The starting design is a 94-residue minibinder that lays its second and third helices against an antibiotic biosynthesis monooxygenase family protein from Pseudomonadota. All structures and binding outcomes here are computed predictions, with none measured in the laboratory.

Target sequence: MSPHVIETVLFKLKDGITKDAFVETLDAANRFITSCPGFIARRLSCTADGTWIEHIEWESMDHAKAAAAQIGSNSDASAMVQAISGESVTLMHSDLAVSIG

Starting design: SSLRELVELVKDILEFMKKNSSDKEVKELVEMIKFGLNKFKNEPEFYVEFLKRAVEIFKKLEKKFKGEDREKLRKQIEELRKELEEYEKELENQ

A model of the two together, with the target as the first chain:
Amino acid sequence: MSPHVIETVLFKLKDGITKDAFVETLDAANRFITSCPGFIARRLSCTADGTWIEHIEWESMDHAKAAAAQIGSNSDASAMVQAISGESVTLMHSDLAVSIG
Amino acid sequence: SSLRELVELVKDILEFMKKNSSDKEVKELVEMIKFGLNKFKNEPEFYVEFLKRAVEIFKKLEKKFKGEDREKLRKQIEELRKELEEYEKELENQ
């Protein structure tokens, strides 16, 4: 049985984008993300110095790959993506080893 | 074909579409693909799946262009498809 996969994304917002303005973009982006097969959960958080941390749990690495392939297929996340500093983005995928809670 | 060459082909198509269309869907999907191109740059297997889908999306968007613009896009998209197929074969054989 394949482990669940955690997609971790670190990013900063473009200059001039406030936290509140960014949060307003999330309803549409969540419609896309939650519609992806294998989606389990998303947590999005921000450090005091403005680094955003995205944590998405997928049922498998194959589900994460399929979701990644869908990014260009619709524009629901367009406003969210436009607010992000593209050069700041760091991505990694990891196998979920332990989950409590 | 190298991953760098594939990325350049995608960038060429994105730039052409951006320069030659005012269509809202084209603009938005071009930016989504551009974002993904950067997001997955260090994950080769994710990149292949992303690029395969990008070819399909480009074929859909190409229909919003006419005349010589559309013919140029068809050629660019076919070149990308062929190079991606070659890269995928090389990746599977390693």

On the binder's helix 2, M32, F35 and F40 cover a largely nonpolar target surface that includes A68, I71, V81, I84, V89 and L91, while K39 forms a salt bridge with target E7. On helix 3, F46 sits among target M61, A64, K65, A68 and H93.

Each step mutates the current lead, the best design so far, and is judged against it. Mutated positions always belong to the binder.

Step 1. What happens with M to L at position 32 and E to D at position 45? M32 lies against target I71, A77, S78 and V81, and E45 forms a salt bridge with target K65.

Result: The design ranks higher and becomes the current lead. L32 keeps methionine's contacts and adds target G72, while the shorter D45 only grazes K65. Branched, less flexible leucine may suit this nonpolar patch, and that salt bridge appears dispensable.

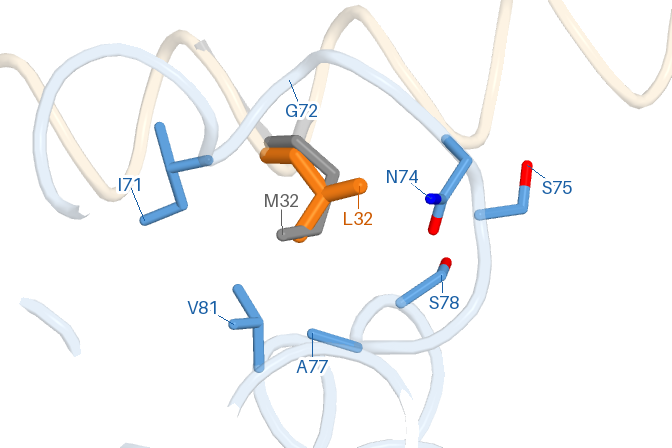
M to L at position 32 beside target I71, G72, A77, S78 and V81, with the old side chain gray, the new one orange and target residues blue. Dashes in these pictures mark polar contacts in a single prediction; the text follows the consensus of the predictions, so the two can differ.

Step 2. How does the lead respond to E to M at position 28 and R to E at position 53? E28 hydrogen-bonds to target S75 and touches S78, while R53 rests on target A69.

Result: This version is expected to be a much weaker binder. Both new residues keep the same neighbors, but methionine does not replace the S75 hydrogen bond, and binder L32 loses target I71 and A77. Loosening along helix 2 may contribute, though neither mutation can be singled out.

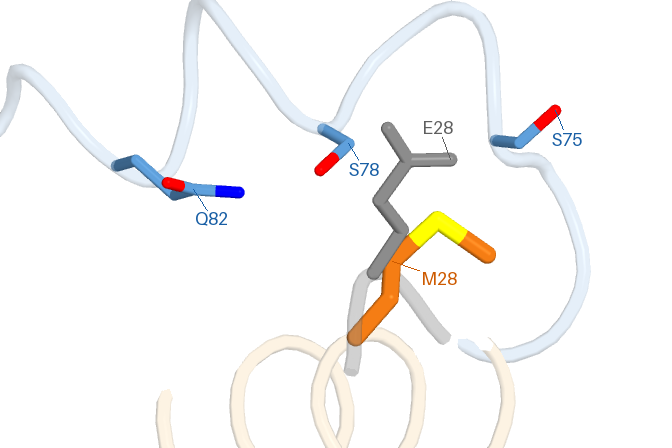
E to M at position 28, near target S75, S78 and Q82.

Step 3. What follows from L to Y at position 29, K to R at position 41 and E to I at position 88? L29 touches target N74, and the other two have no lasting target contact.

Result: The trio ranks lower. Y29 reaches target G72 and hydrogen-bonds to the S73 backbone, R41 bonds to the target V89 backbone, and I88 stays off the interface. Binder E28 loses target S75 and L32 loses I71, but the contacts offer no clear cause.

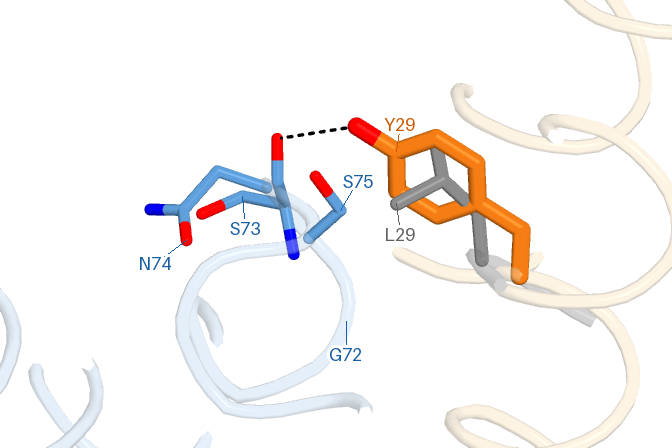
L to Y at position 29, with target G72, S73, N74 and S75.

Step 4. What about L to Y at position 29 with F to L at position 40 and Y to L at position 47? L29 touches target N74, F40 meets target A68 and L91, and Y47 makes no regular contact.

Result: Expected to be a stronger binder, this becomes the current lead. Y29 spreads over target G72, S73 and S75, L40 keeps A68, and L47 stays clear. On helix 3, E49, F50 and I57 gain target K65, A69 and S73, respectively. The smaller residues at 40 and 47 may let that helix settle closer. Tyrosine at 29 has now appeared in both a loss and a gain, so its companions matter.

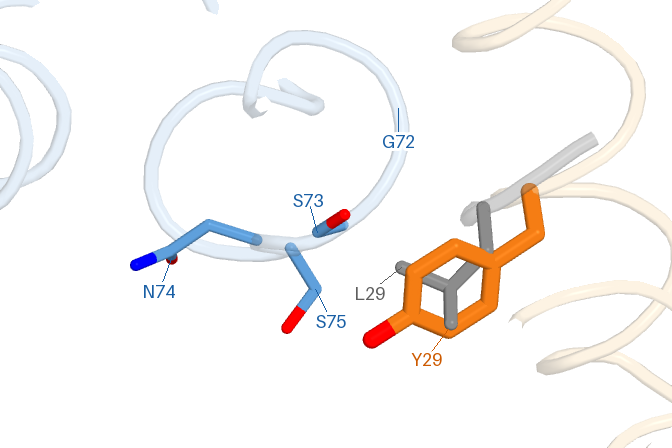
L to Y at position 29, beside target G72, S73, N74 and S75.

Step 5. How do Y to F at position 29 and F to L at position 46 fare? Y29 covers target G72, S73 and S75, and F46 contacts target M61, A64, K65, A68 and H93.

Result: They rank lower. F29 loses S73, and L46 retains only K65. Leucine probably cannot span the site the ring occupies, although removing tyrosine's hydroxyl may also cost something.

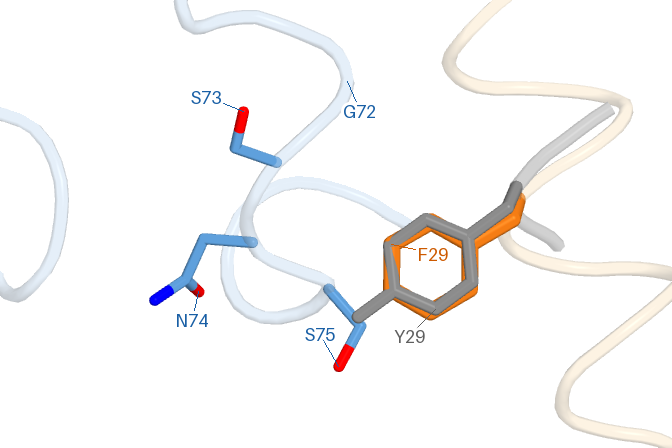
Y to F at position 29, near target G72, S73 and S75.

Step 6. What comes of E to T at position 28 and F to G at position 50? E28 now only brushes target S75, S78 and Q82, while F50 rests on target A69.

Result: A weaker binder is expected. T28 touches S75, but G50 hardly reaches the target, and binder L40 loses target A68. Glycine removes a nonpolar surface and tends to destabilize helices, and either effect could contribute.

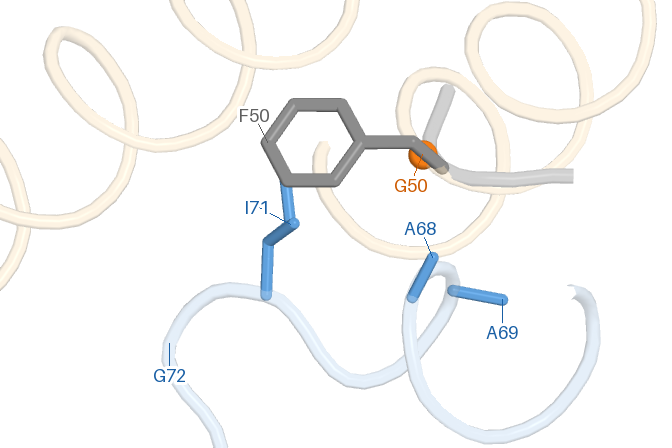
F to G at position 50, facing target A68, A69, I71 and G72.

Step 7. What is the effect of F to Y at position 46 and E to F at position 49? F46 occupies the site between target M61, A68 and H93, and E49 lies along target K65.

Result: The design ranks far lower. Y46 leaves M61, A64, A68 and H93, instead touching target K65 and A66 and hydrogen-bonding to D62. F49 moves to target A69. The added hydroxyl may not fit the original site, or the neighboring new ring may displace the tyrosine.

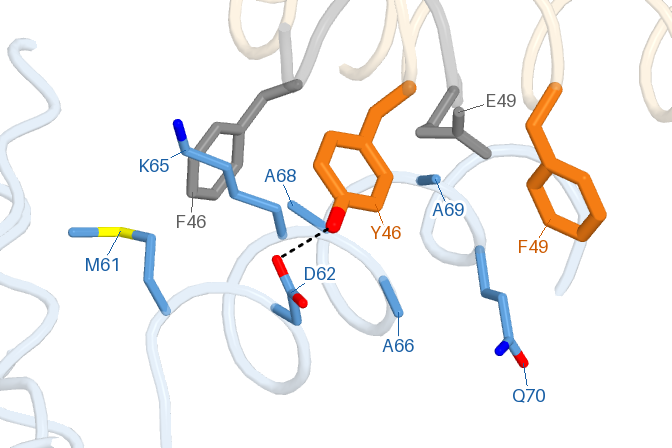
F to Y at position 46 and E to F at position 49, with target M61, D62, K65, A66 and A69.

Step 8. What if L to M at position 32 and L to Y at position 47 restore two starting residues? L32 contacts target A77, S78 and V81, while L47 has no lasting target partner.

Result: The reversion ranks lower, even though M32 adds target I71 and G72. Y47 stays off the interface, and binder R53 loses a hydrogen bond to target Q70. The outcome agrees with step 1 in favoring leucine at 32, but position 47 could also act through the binder's own packing.

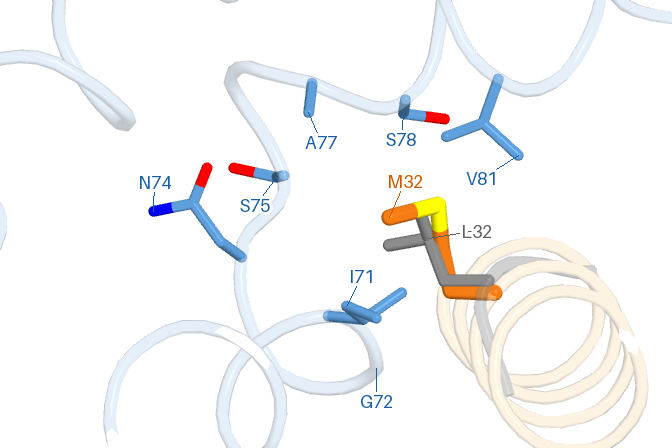
L to M at position 32, among target I71, G72, A77, S78 and V81.

Step 9. Where do N to L at position 38 and R to E at position 53 take the design? N38 hydrogen-bonds to the backbone of target G86. R53 touches target A69 and Q70 and hydrogen-bonds to Q70 and S73.

Result: The pair ranks higher and is carried forward as the current lead. L38 lies against G86, and E53 keeps A69 and Q70, both without the former hydrogen bonds. Leucine favors helices and can cover the exposed backbone at a glycine, which may outweigh those losses. E53 also appears in step 2, so that step's large drop is unlikely to reflect a general intolerance of glutamate here.

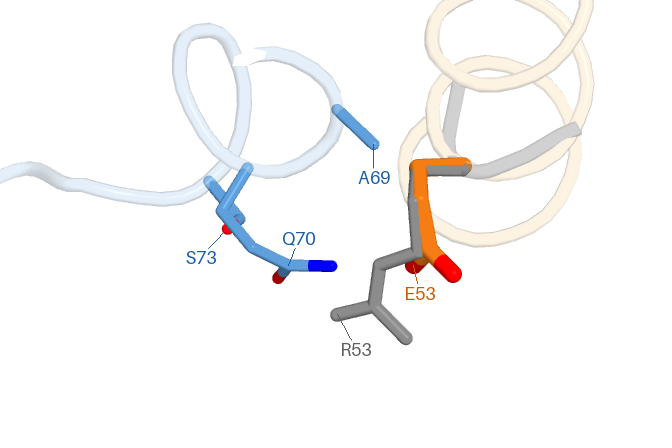
R to E at position 53, near target A69, Q70 and S73.

Step 10. What do K to Y at position 39, L to F at position 40 and F to A at position 50 do together? K39 pairs with target E7 and lies across V89 and L91. L40 touches target A68 and I71, and F50 touches A69 and I71.

Result: This design is expected to be a far weaker binder. Y39 adds target V9 but replaces the salt bridge with a hydrogen bond. F40 adds L91, while A50 loses hold of the target. Extra bulk on helix 2 apparently does not make up for the missing charge and the missing ring at 50.

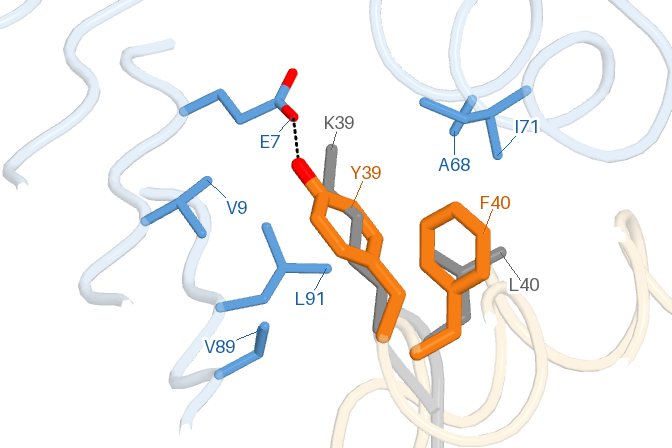
K to Y at position 39 and L to F at position 40, with target E7, V9, A68, I71, V89 and L91.

Step 11. How about K to R at position 39 and E to S at position 53? K39 makes the salt bridge to target E7, and E53 rests on target A69 and Q70.

Result: The variant ranks lower. R39 preserves the bridge and the contacts with target V89 and L91, and S53 hydrogen-bonds to Q70 and the A69 backbone. Binder L40 loses target A68. Arginine's broader tip may disturb nearby packing, or serine may cover too little surface and support the helix poorly.

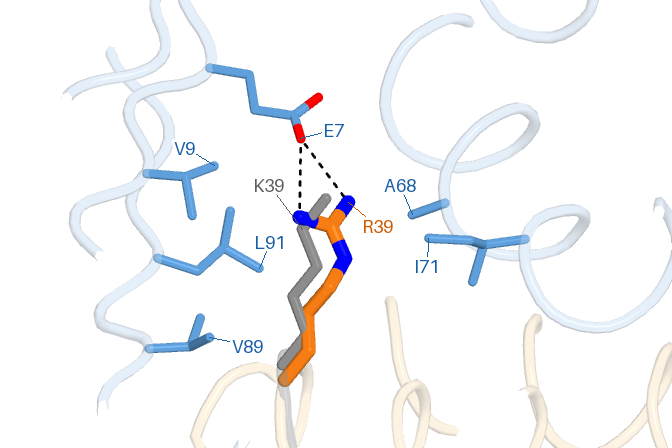
K to R at position 39, beside target E7, V89 and L91.

Step 12. What follows from K to E at position 18 and K to A at position 39? K18, on helix 1, has no regular target contact, while K39 engages target E7, V89 and L91.

Result: The design is expected to be a weaker binder. E18 remains off the interface, and A39 loses the salt bridge and scarcely reaches V89 or L91. Position 39 is the likelier cause, since alanine lacks both lysine's charge and its long nonpolar stem.

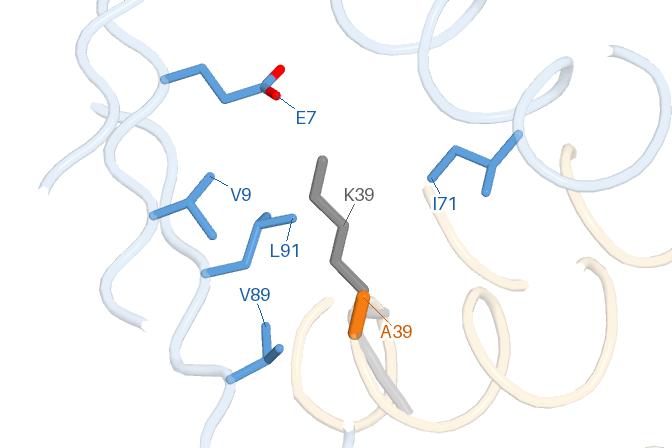
K to A at position 39, facing target E7, V89 and L91.

Step 13. What happens with K to R at position 41 and D to N at position 69? K41, in a loop, skims target V89, and D69, on helix 4, makes no lasting contact.

Result: The design ranks about the same, and the current lead stays. R41 hydrogen-bonds to the V89 backbone, and N69 remains off the interface. A bond at this edge may add little because water can satisfy the same groups.

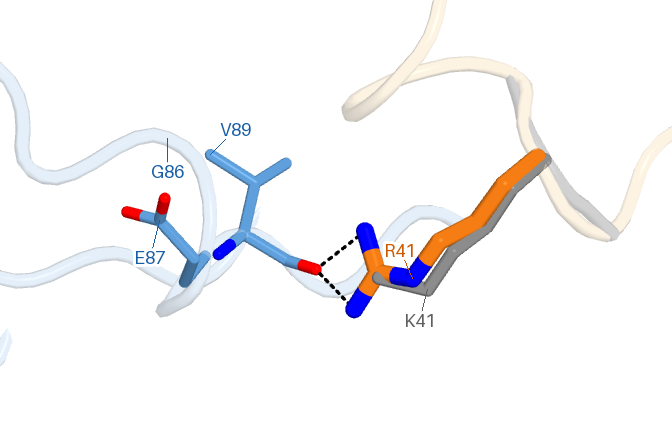
K to R at position 41, near target G86, E87 and V89.

Step 14. How does the lead take L to M at position 38, K to R at position 41 and F to L at position 50? L38 covers target G86, K41 grazes V89, and F50 contacts A69 and I71.

Result: The combination ranks lower. M38 extends to target E87, R41 again bonds to the V89 backbone, and L50 only brushes target A68, A69 and G72. Since R41 looks neutral in step 13, suspicion falls on the lost ring at 50 or the more flexible methionine at 38.

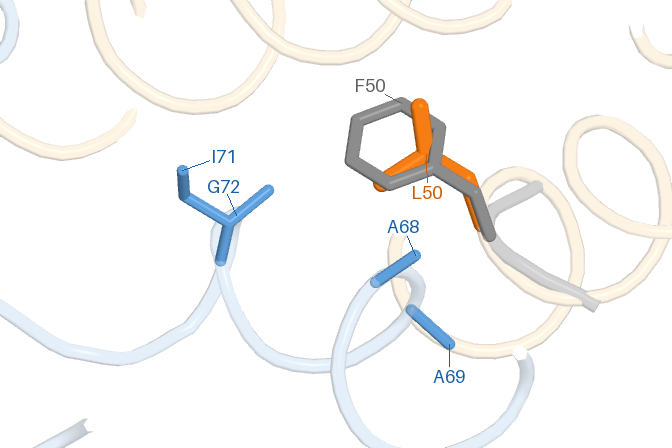
F to L at position 50, with target A68, A69, I71 and G72.

Step 15. What comes of F to L at position 46 and E to I at position 49? F46 contacts target M61, A64, K65, A68 and H93, and E49 also touches K65.

Result: A much weaker binder is expected. L46 touches only target K65 and A69, and I49 shifts to A69. Farther along, binder Y29 loses target G72 and S73, which suggests that the binder sits differently once these helix 3 contacts change.

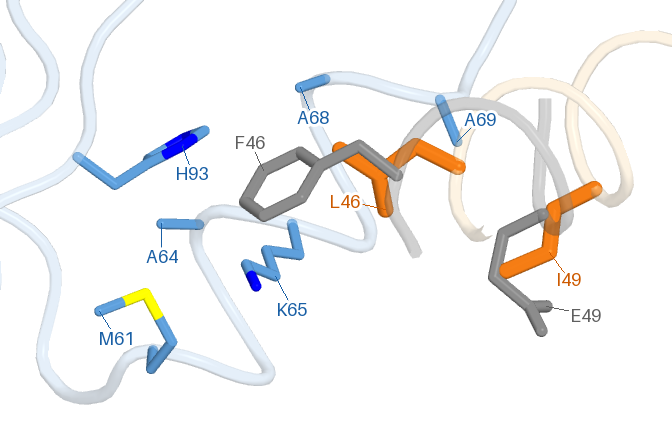
F to L at position 46 and E to I at position 49, with target M61, A64, K65, A68, A69 and H93.

Step 16. What about E to L at position 31 and F to Q at position 46? E31 just reaches target V81, while F46 sits among target M61, A64, K65, A68 and H93.

Result: The pair ranks far lower, although L31 gains target S78, V81 and Q82. Q46 keeps M61 and K65 and hydrogen-bonds to H93, but loses both alanines. A polar amide is probably a poor substitute for a broad nonpolar ring here.

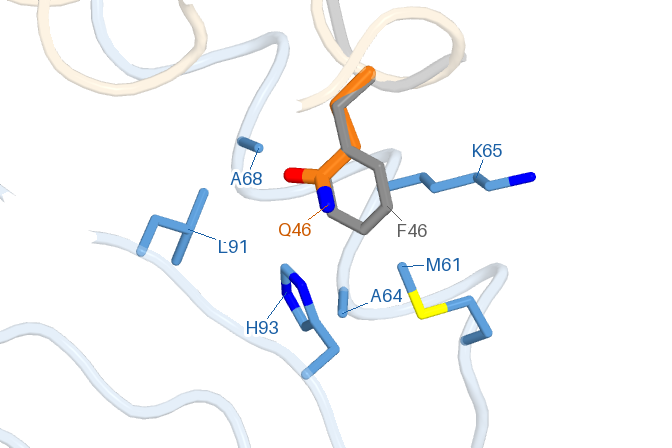
F to Q at position 46, among target M61, A64, K65, A68 and H93.

Step 17. How do K to N at position 39 and L to F at position 40 fare? K39 contacts target E7, V89 and L91, and L40 meets target A68 and I71.

Result: The variant is expected to be a far weaker binder. Short, uncharged N39 loses the salt bridge and makes only glancing contacts, while F40 adds L91. As in step 10, losing lysine while enlarging position 40 goes with a large drop, and both changes may contribute.

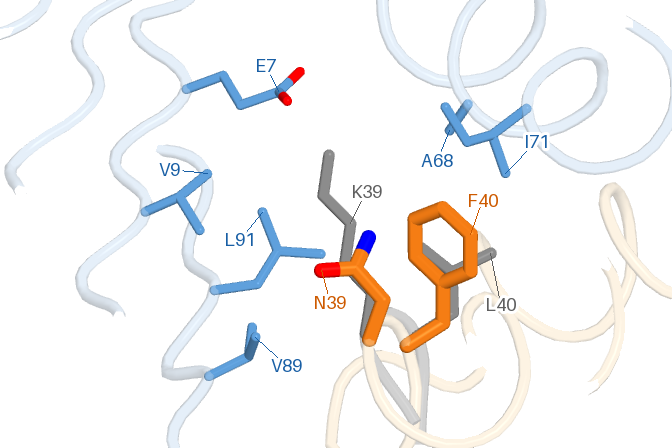
K to N at position 39 and L to F at position 40, near target E7, A68, I71, V89 and L91.

Step 18. What is the effect of E to A at position 31 and E to R at position 43? E31 skims target V81, and E43, in a loop, lies against target L91.

Result: It ranks lower. A31 touches target Q82, and R43 trades L91 for a hydrogen bond to target H93. Binder L32 loses target G72 and L40 loses A68, so the new bond may come at the expense of packing elsewhere.

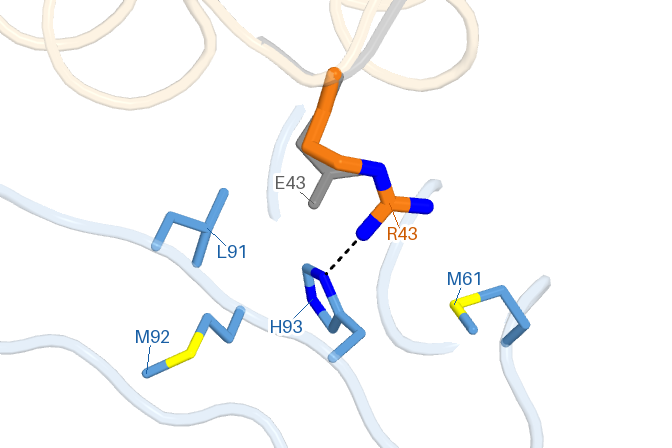
E to R at position 43, beside target L91, M92 and H93.

Step 19. What follows from L to R at position 38, L to I at position 40 and E to W at position 53? L38 touches target G86, L40 touches A68 and I71, and E53 touches A69 and Q70.

Result: The design ranks far lower, and the calculation cannot place it reliably on the target. With no trustworthy contacts to inspect, the cause remains open.

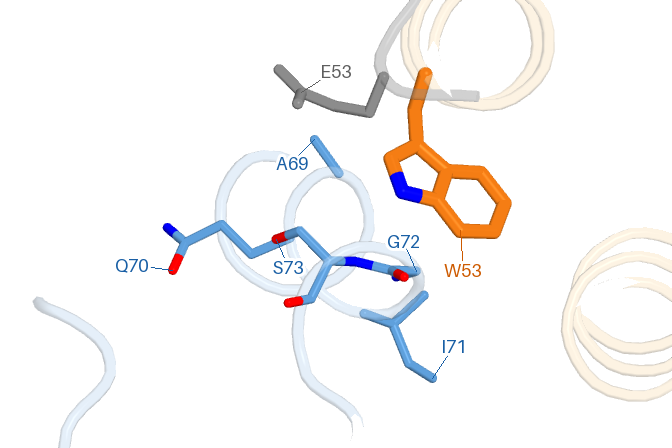
E to W at position 53, with target A69, Q70, I71, G72 and S73.

The best design overall is the lead from step 9. It carries Y29, L32, L38, L40, D45, L47 and E53, ranks far higher than the start, and has a confidently predicted interface.

Final design: SSLRELVELVKDILEFMKKNSSDKEVKEYVELIKFGLLKLKNEPDFLVEFLKEAVEIFKKLEKKFKGEDREKLRKQIEELRKELEEYEKELENQ

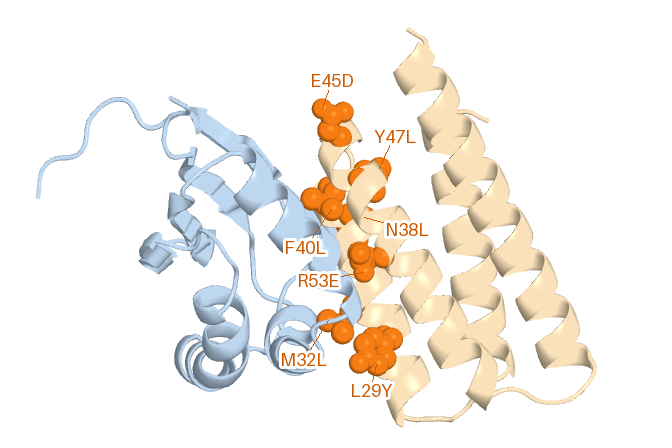
The whole final complex, with the target pale blue, the binder pale orange and side chains that differ from the start as orange spheres.

What does this target want from a binder? Mutations are always tested in groups, so single-position preferences are inferences. The predictions most consistently favor phenylalanine at 46, against target M61, A64, K65, A68 and H93, and lysine at 39, pairing with target E7 across V89 and L91. Every design that replaces either ranks lower, as does every design that shrinks F50, which covers target A69 and I71.

Along helix 2, the predictions favor leucines at 32, 38 and 40, facing target V81, G86 and I71, respectively. Y29 lies over target G72 and S73, and F35, never varied, covers target V81, I84 and V89. Glutamates at 43, 49 and 53, together with I57, complete the interface.

The predictions argue against smaller or more polar residues at 46, an uncharged residue at 39, and trading well-fitted nonpolar contacts for extra hydrogen bonds at the rim.